The surface this antibody Fv covers is mostly helical and mixes aromatic, aliphatic and charged side chains. It belongs to an AraC transcriptional regulator from the Pseudomonas syringae group. Every structure and outcome here is a computed prediction, with no binding measured.

Target: MTLQSKGSQFSDLHAWINANLSSDLSVSSLADFMKMSERTFARKYSEINSFTPSKMVEQIRLEASRHMLVTSRTPLKTIAIQCGLGSEATFIRSFVKNYAVTPGEYRARFRSNTGS

Starting Fv: VH: QVQLQQSAAELARPGASVKMSCKASGYFYLYQTMHWVKQRPGQGLEWIGYILFDTSAAEYNQNFKDKTTLTADKSSSTAYMQLNSLTSEDSAVYYCARAFGLIRLQYWGQGTLVTVSA VL: DIVLTQSPASLAVSLGQRATISCRASESYTNSEASTLNWFQQTPGQPPKLLIYGTSDLASGVPARFSGSGSGTDFSLNIHPMEEDDTAMYFCQQARFYSITFGGGTKLEIK

Computed backbone of the complex, before any changes:
């Protein structure tokens, strides 16, 4: 088995996560996608990526929310739902811990209709 | 496992330029942020700036704005930092760090030592 | 720009005791719903390692003897009980609108 085959094994998983943000993305659901037991999946994923599957799902969801903030006027509550980030309050707290500003502050800076 | 691989140490003359690299491996998002941090021997950490892989947009610490140029090649998952007009004050270890979000600096490279001597 | 002032600059702590490192920000956040102060550990010859993010959340793989707290302008890192492996430099880190600031660092060693 080569290092390349290990990397390509998870790229389909990550693409599937990005296409299914609002769905159940529990470790068991990810393991089912990979056709592995939860224990085997979590161990292999963490060994290769140096991060747990659940933490990676959180990061994928937060980046999708960042993209929606700058490309649309979608309300924060709707963004939280569509990205699978829970309540608006939970979304805001998680976003601030990773971006240092509220989602509203981020949008105001980067979503400019005046030419920047 | 190594997540970020930085290029080898550089020895340079005053006035020269150097360009170092930081290659990411493992899971990679186009919109992940790569930061650069300077540390002189026995000193603290100085944030240089970051670059977004998806847009190549960069943000700089004002103190480094005229000293550095950040670039990225998303096809190779590699970020680059060029230091210009080198002086002895630029002798340091330079780290790259991959952030989740903008500020959560989860992964760090091993550092690239730059030594500037006449 | 936010300036982070760490204190003390150097600290020696006996094995098993509590170490406390302070970080003071020159300005407070305007939004108090979550804090963004992070803490890093750095051993000689190694890159920094993230310990705490969001003021109090432990990074993956960090032992529970590390804890963070604070609000407004005043933040602290606590280590209890102090262990041999905790001898290192510690840095706080804050960001405000696309700019990152590190504290000056605190050297922690066994007494």
């Amino acid at each position: 088995m080569t290092l390349q085959s290990k990397g390509s094994q998870f790229s389909d998983l990550h693409a599937w996560i990005n296409a299914n943000l609002s769905s159940d993305l529990s470790v068991s659901s990810l393991a089912d996608f990979m056709k592995m037991s939860e224990r085997t999946f979590a161990r292999k994923y963490s060994e290769i990526n140096s991060f747990t599957p659940s933490k990676m799902v959180e990061q994928i969801r937060l980046e999708a929310s960042r993209h929606m903030l700058v490309t649309s006027r979608t309300p924060l509550k709707t963004i939280a739902i569509q990205c699978g980030l829970g309540s608006e309050a939970t979304f805001i707290r998680s976003f601030v811990k990773n971006y240092a500003v509220t989602p509203g502050e981020y949008r105001a800076r980067f979503r400019s209709n005046t030419g920047s | 496992q190594v997540q970020l691989q930085q290029s080898a140490a550089e020895l340079a003359r005053p006035g020269a330029s150097v360009k170092m690299s930081c290659k990411a491996s493992g899971y990679f998002y186009l919109y992940q942020t790569m930061h650069w941090v300077k540390q002189r021997p026995g000193q603290g950490l100085e944030w240089i700036g970051y670059i977004l892989f998806d847009t190549s947009a960069a943000e700089y610490n004002q103190n480094f704005k005229d000293k550095t140029t950040l670039t990225a090649d998303k096809s190779s998952s590699t970020a680059y930092m060029q230091l210009n007009s080198l002086t002895s004050e630029d002798s340091a270890v330079y780290y790259c760090a991959r952030a989740f979000g903008l500020i959560r600096l989860q992964y760090w490279g091993q550092g690239t030592l730059v030594t500037v001597s006449a | 720009d936010i300036v982070l002032t760490q204190s003390p600059a150097s600290l020696a702590v006996s094995l098993g005791q509590r170490a406390t490192i302070s970080c003071r920000a020159s300005e407070s956040y305007t939004n108090s719903e979550a804090s963004t102060l992070n803490w890093f550990q750095q051993t000689p010859g190694q890159p920094p390692k993230l310990l705490i993010y969001g003021t109090s959340d432990l990074a993956s793989g960090v032992p529970a003897r590390f804890s963070g707290s604070g609000s407004g302008t005043d933040f602290s890192l606590n280590i209890h009980p102090m262990e041999e492996d905790d001898t290192a430099m510690y840095f706080c880190q804050q960001a405000r609108f696309y700019s990152i600031t590190f504290g000056g660092g605190t050297k922690l060693e066994i007494k």

Numbering is sequential along each chain. Each mutant is compared with its parent, the best design so far.

With heavy-chain D54->N and G101->Q, predicted affinity decreases sharply. In the parent, D54 in CDR-H2 forms a salt bridge with target R66, and G101 in CDR-H3 grazes target N98 and Y99. The mutant cannot be placed reliably, so either the lost charge or the added bulk could be responsible.

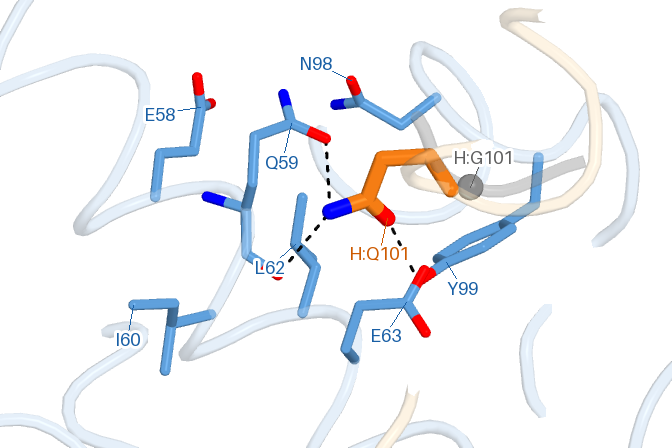
Heavy-chain G101->Q near target Q59, N98 and Y99, with the old residue gray, the new orange and the target's blue. Each close-up shows one of several predicted models, with close polar atoms joined by dashes; the discussion ignores those that don't recur across predictions.

The mutant with heavy-chain Y29->G and light-chain E33->P ranks higher and becomes the parent. Y29 in CDR-H1 hydrogen-bonds to target N18 and rests against I60, while E33 skims target I92 and R93. Neither replacement holds a lasting contact, but the Fv moves: heavy-chain Y31 meets target A64, heavy-chain D54 hydrogen-bonds to target H67, and heavy-chain R98 forms a salt bridge with target E63. The benefit probably comes from this reseating.

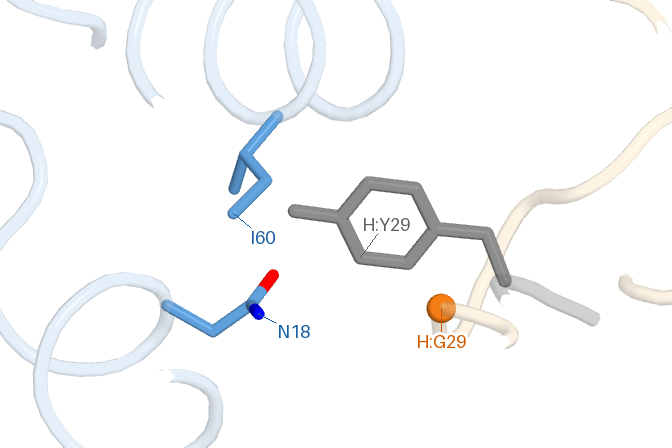
Heavy-chain Y29->G beside target N18 and I60.

Heavy-chain Y27->P with light-chain T36->D is expected to be a much weaker binder. Y27 lies across target H14, M56 and I60, whereas proline reaches only H14. Aspartate gives up the threonine's contact with target A100. The Fv shifts, breaking a backbone hydrogen bond between heavy-chain I103 and target N98. Both substitutions plausibly sacrifice useful nonpolar packing.

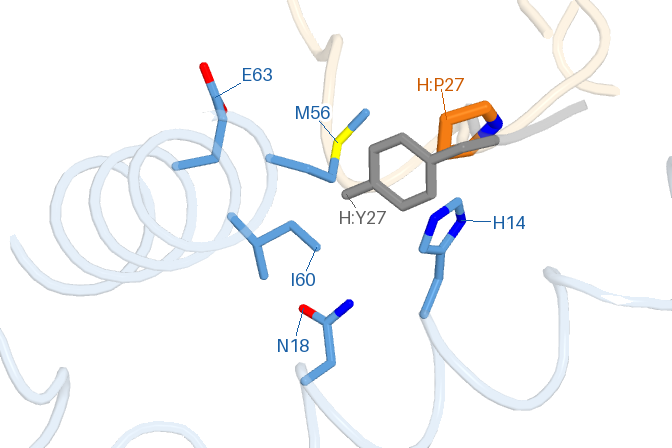
Heavy-chain Y27->P with target H14, M56 and I60.

Combining heavy-chain D54->E and F100->Y gives a mutant that ranks far lower. The longer acid keeps the salt bridge to target R66 but loses H67. F100 sits against target F51, M56 and Q59; tyrosine leaves M56 and hydrogen-bonds to target E58 and the K55 backbone. The Fv is displaced, and the new polar bonds apparently fail to repay the losses.

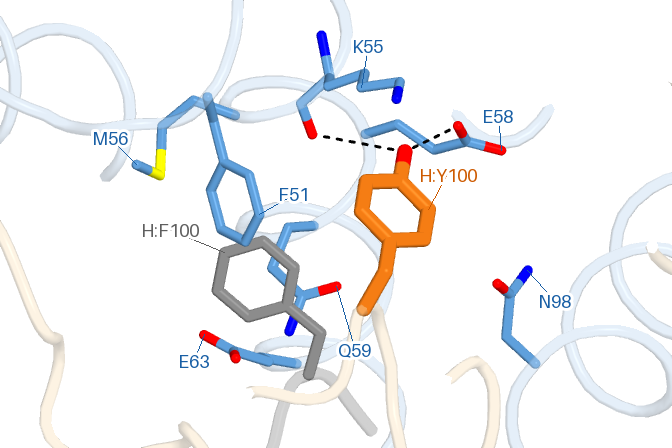
Heavy-chain F100->Y among target F51, K55, M56, E58 and Q59.

For light-chain S60->A and A95->D, predicted affinity decreases. Position 60 keeps target F51 and adds S50, while position 95 remains at the fringe of target A100. Elsewhere, heavy-chain Y27 loses target H14 and I60, and heavy-chain I103 loses its backbone bond to target N98. An unpaired charge may be costly, but the local contacts do not explain these distant losses.

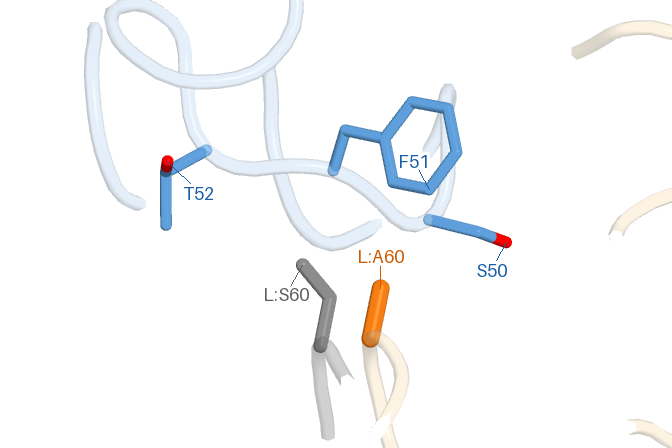
Light-chain S60->A beside target S50, F51 and T52.

The heavy-chain A57->P and A99->F mutant ranks much lower. Proline reaches target F110 and T114, where alanine has no stable contact, but phenylalanine loses even A99's faint touch on target E63. The Fv moves, and heavy-chain D54 loses its salt bridge to target R66. A stiffer backbone or a bulky ring may distort the loops.

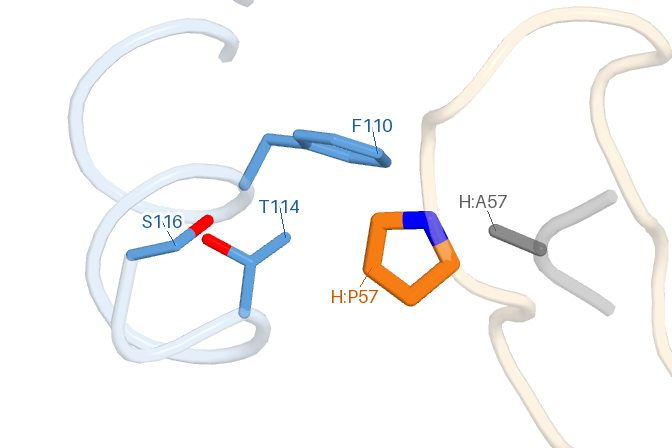
Heavy-chain A57->P near target F110 and T114.

With heavy-chain L52->T and light-chain Y98->F, predicted affinity increases, and both substitutions pass into the parent. Threonine lies against target R66 as leucine does. Without its hydroxyl, the CDR-L3 ring adds target V101 and Y106 to its contacts with R109 and F110, suggesting a better fit to a largely nonpolar patch. Heavy-chain Y50 and A57 also reach target F110, and the backbone of heavy-chain Y31 bonds to target R66. This pair alone cannot apportion the credit.

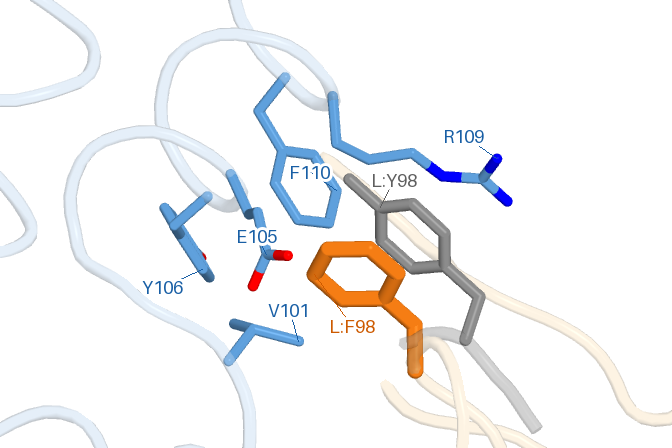
Light-chain Y98->F among target V101, Y106, R109 and F110.

Heavy-chain F100->G plus G101->D is expected to be a far weaker binder. The parent's F100 rests on target F51, M56 and Q59, and its G101 backbone hydrogen-bonds to Q59. No dependable arrangement emerges for the mutant. Removing the ring, adding a charge or both may undo the fit of CDR-H3.

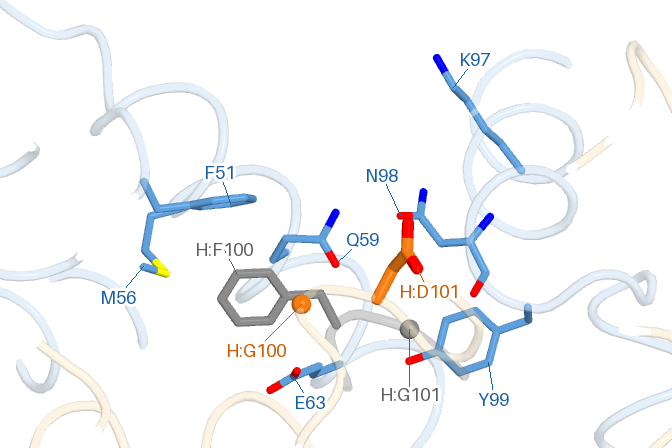
Heavy-chain F100->G and G101->D, laid onto the parent's pose, near target F51, M56 and Q59.

A mutant carrying heavy-chain G29->S and T52->H ranks lower. Serine hydrogen-bonds to target E63, where glycine has no lasting partner, and histidine trades target R66 for Y106 and F110. As the Fv shifts, target E63 also bonds to heavy-chain Q32 but loses its salt bridge with heavy-chain R98. Neutral partners may serve this carboxylate less well than arginine.

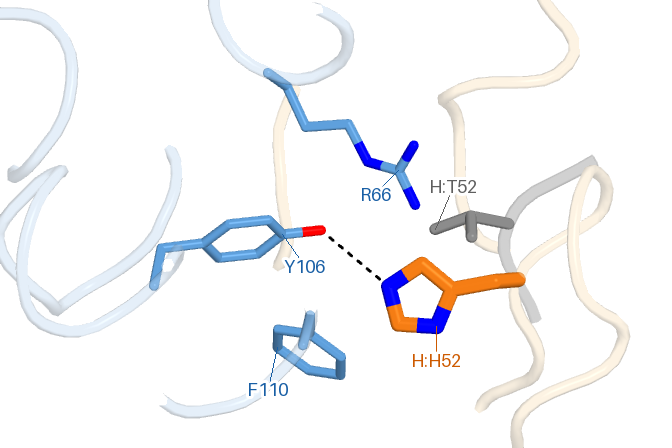
Heavy-chain T52->H with target R66, Y106 and F110.

After light-chain P33->D and F98->Y, predicted affinity decreases. In this parent P33 leans on target V96, whereas aspartate only brushes target R93. The restored tyrosine withdraws from target V101, Y106 and F110 and scarcely reaches R109. This again suggests that the patch disfavors a hydroxyl, although the aspartate may share the cost.

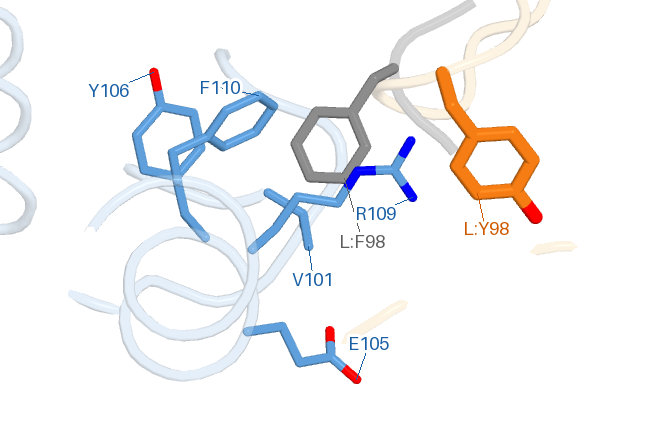
Light-chain F98->Y near target V101, Y106, R109 and F110.

Heavy-chain Y50->F and E59->D leave predicted affinity essentially unchanged, and the parent is retained. Both positions still touch target F110, and the shorter acid preserves the salt bridge to target R109. The hydroxyl and the extra methylene appear dispensable.

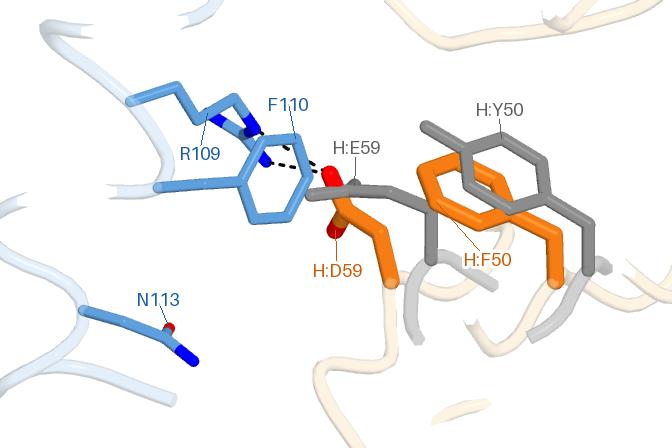
Heavy-chain Y50->F and E59->D beside target R109 and F110.

Pairing heavy-chain D54->A with light-chain A34->L yields a mutant that ranks far lower. Leucine firms up a marginal contact with target V96, but alanine cannot form D54's bonds to target R66 and H67. The Fv moves, drawing heavy-chain Y31 off target A64 and H67. The added packing seems a poor exchange for that polar network.

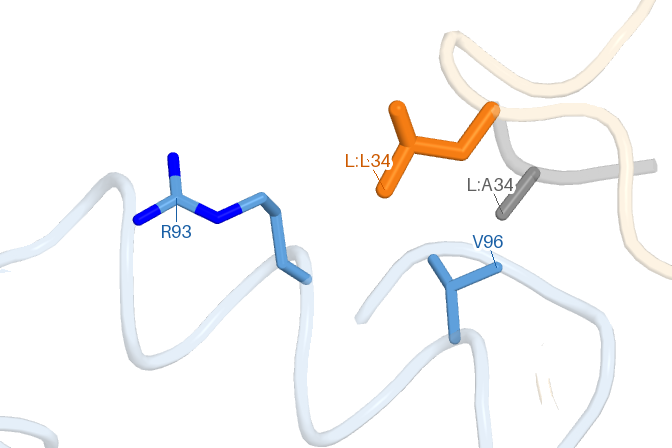
Light-chain A34->L near target R93 and V96, with the parent laid onto the mutant's pose.

With heavy-chain G26->D and G101->D, predicted affinity decreases greatly. Position 26 has no stable target contact either way. D101 loses the backbone bond to target Q59, and heavy-chain Y27 leaves target H14, M56 and I60 as the Fv shifts. Every mutant replacing G101 fares badly, suggesting little room for a side chain, though none changes it alone.

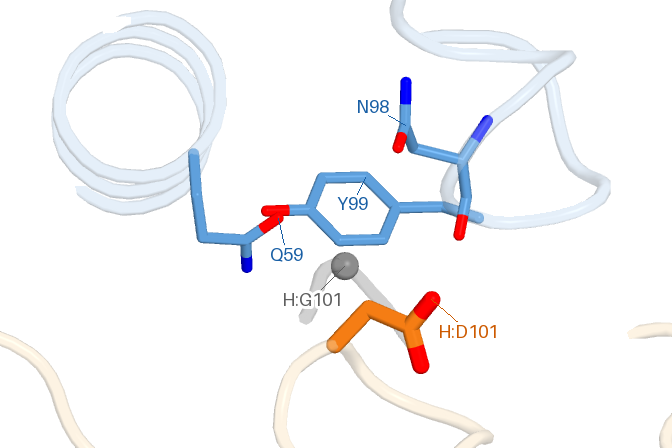
Heavy-chain G101->D with target Q59, N98 and Y99.

The mutant with heavy-chain Y31->I and light-chain F98->L is expected to be a much weaker binder. Y31 covers target E63, A64 and H67 and bonds to R66 through its backbone, whereas isoleucine merely skims E63 and R66. Leucine keeps target V101, R109 and F110 but misses Y106, and the Fv shifts. Branched side chains probably cannot span the surfaces these rings cover.

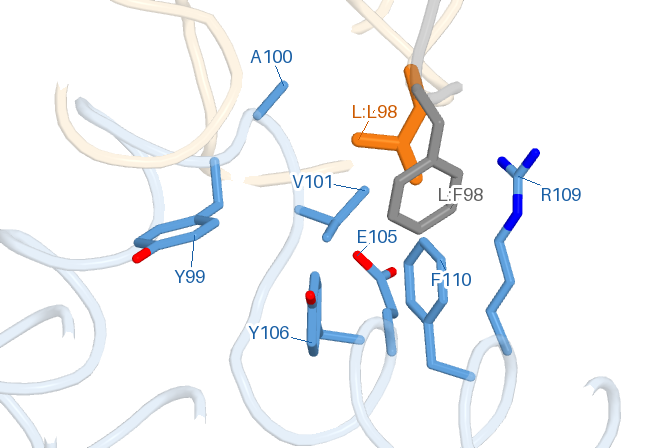
Light-chain F98->L among target V101, Y106, R109 and F110.

Heavy-chain T55->F with light-chain S32->L ranks lower. T55 hardly reaches target V70, while phenylalanine contacts V70, T71 and T114. Leucine meets target V96, A100 and V101, where serine has no steady partner. However, heavy-chain Y50 and A57 lose target F110, and heavy-chain T52 loses target R66. The new bulk may pry existing contacts apart.

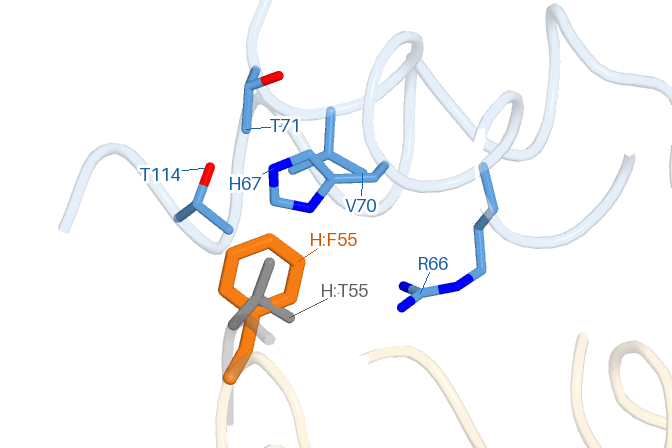
Heavy-chain T55->F beside target V70, T71 and T114.

The best design carries heavy-chain Y29->G and L52->T with light-chain E33->P and Y98->F. It ranks far higher than the starting Fv, and its interface is predicted with confidence.

Final Fv: VH: QVQLQQSAAELARPGASVKMSCKASGYFGLYQTMHWVKQRPGQGLEWIGYITFDTSAAEYNQNFKDKTTLTADKSSSTAYMQLNSLTSEDSAVYYCARAFGLIRLQYWGQGTLVTVSA VL: DIVLTQSPASLAVSLGQRATISCRASESYTNSPASTLNWFQQTPGQPPKLLIYGTSDLASGVPARFSGSGSGTDFSLNIHPMEEDDTAMYFCQQARFFSITFGGGTKLEIK

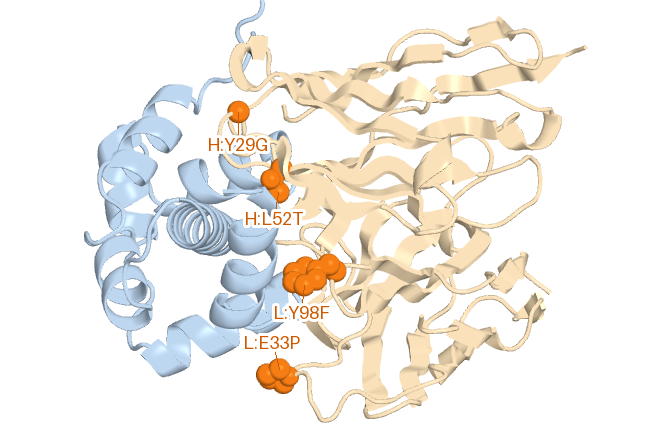
The final complex, with the target pale blue, the Fv pale orange and the substituted side chains as orange spheres.

Against this target, the predictions favor aromatic rings on the nonpolar patches: heavy-chain Y27 on target H14, M56 and I60; heavy-chain Y31 around target A64; heavy-chain F100 on target F51 and M56; and light-chain F98 on target V101, Y106 and F110. At the latter two positions, phenylalanine appears preferable to tyrosine.

They also favor matched charges, with heavy-chain D54, E59 and R98 facing target R66, R109 and E63 respectively, and light-chain D57 facing target K97. Heavy-chain position 54 seems to need aspartate, which also bonds to target H67, whereas position 59 accepts either acid. CDR-H3 should lie close enough for backbone bonds from heavy-chain G101 to target Q59 and from heavy-chain L102 and I103 to target N98.

Because the substitutions come in pairs, these preferences remain inferences. Within that limit, the predictions argue against a side chain at heavy-chain position 101, against removing the anchoring rings, and against adding bulk or hydrogen bonds that displace established contacts.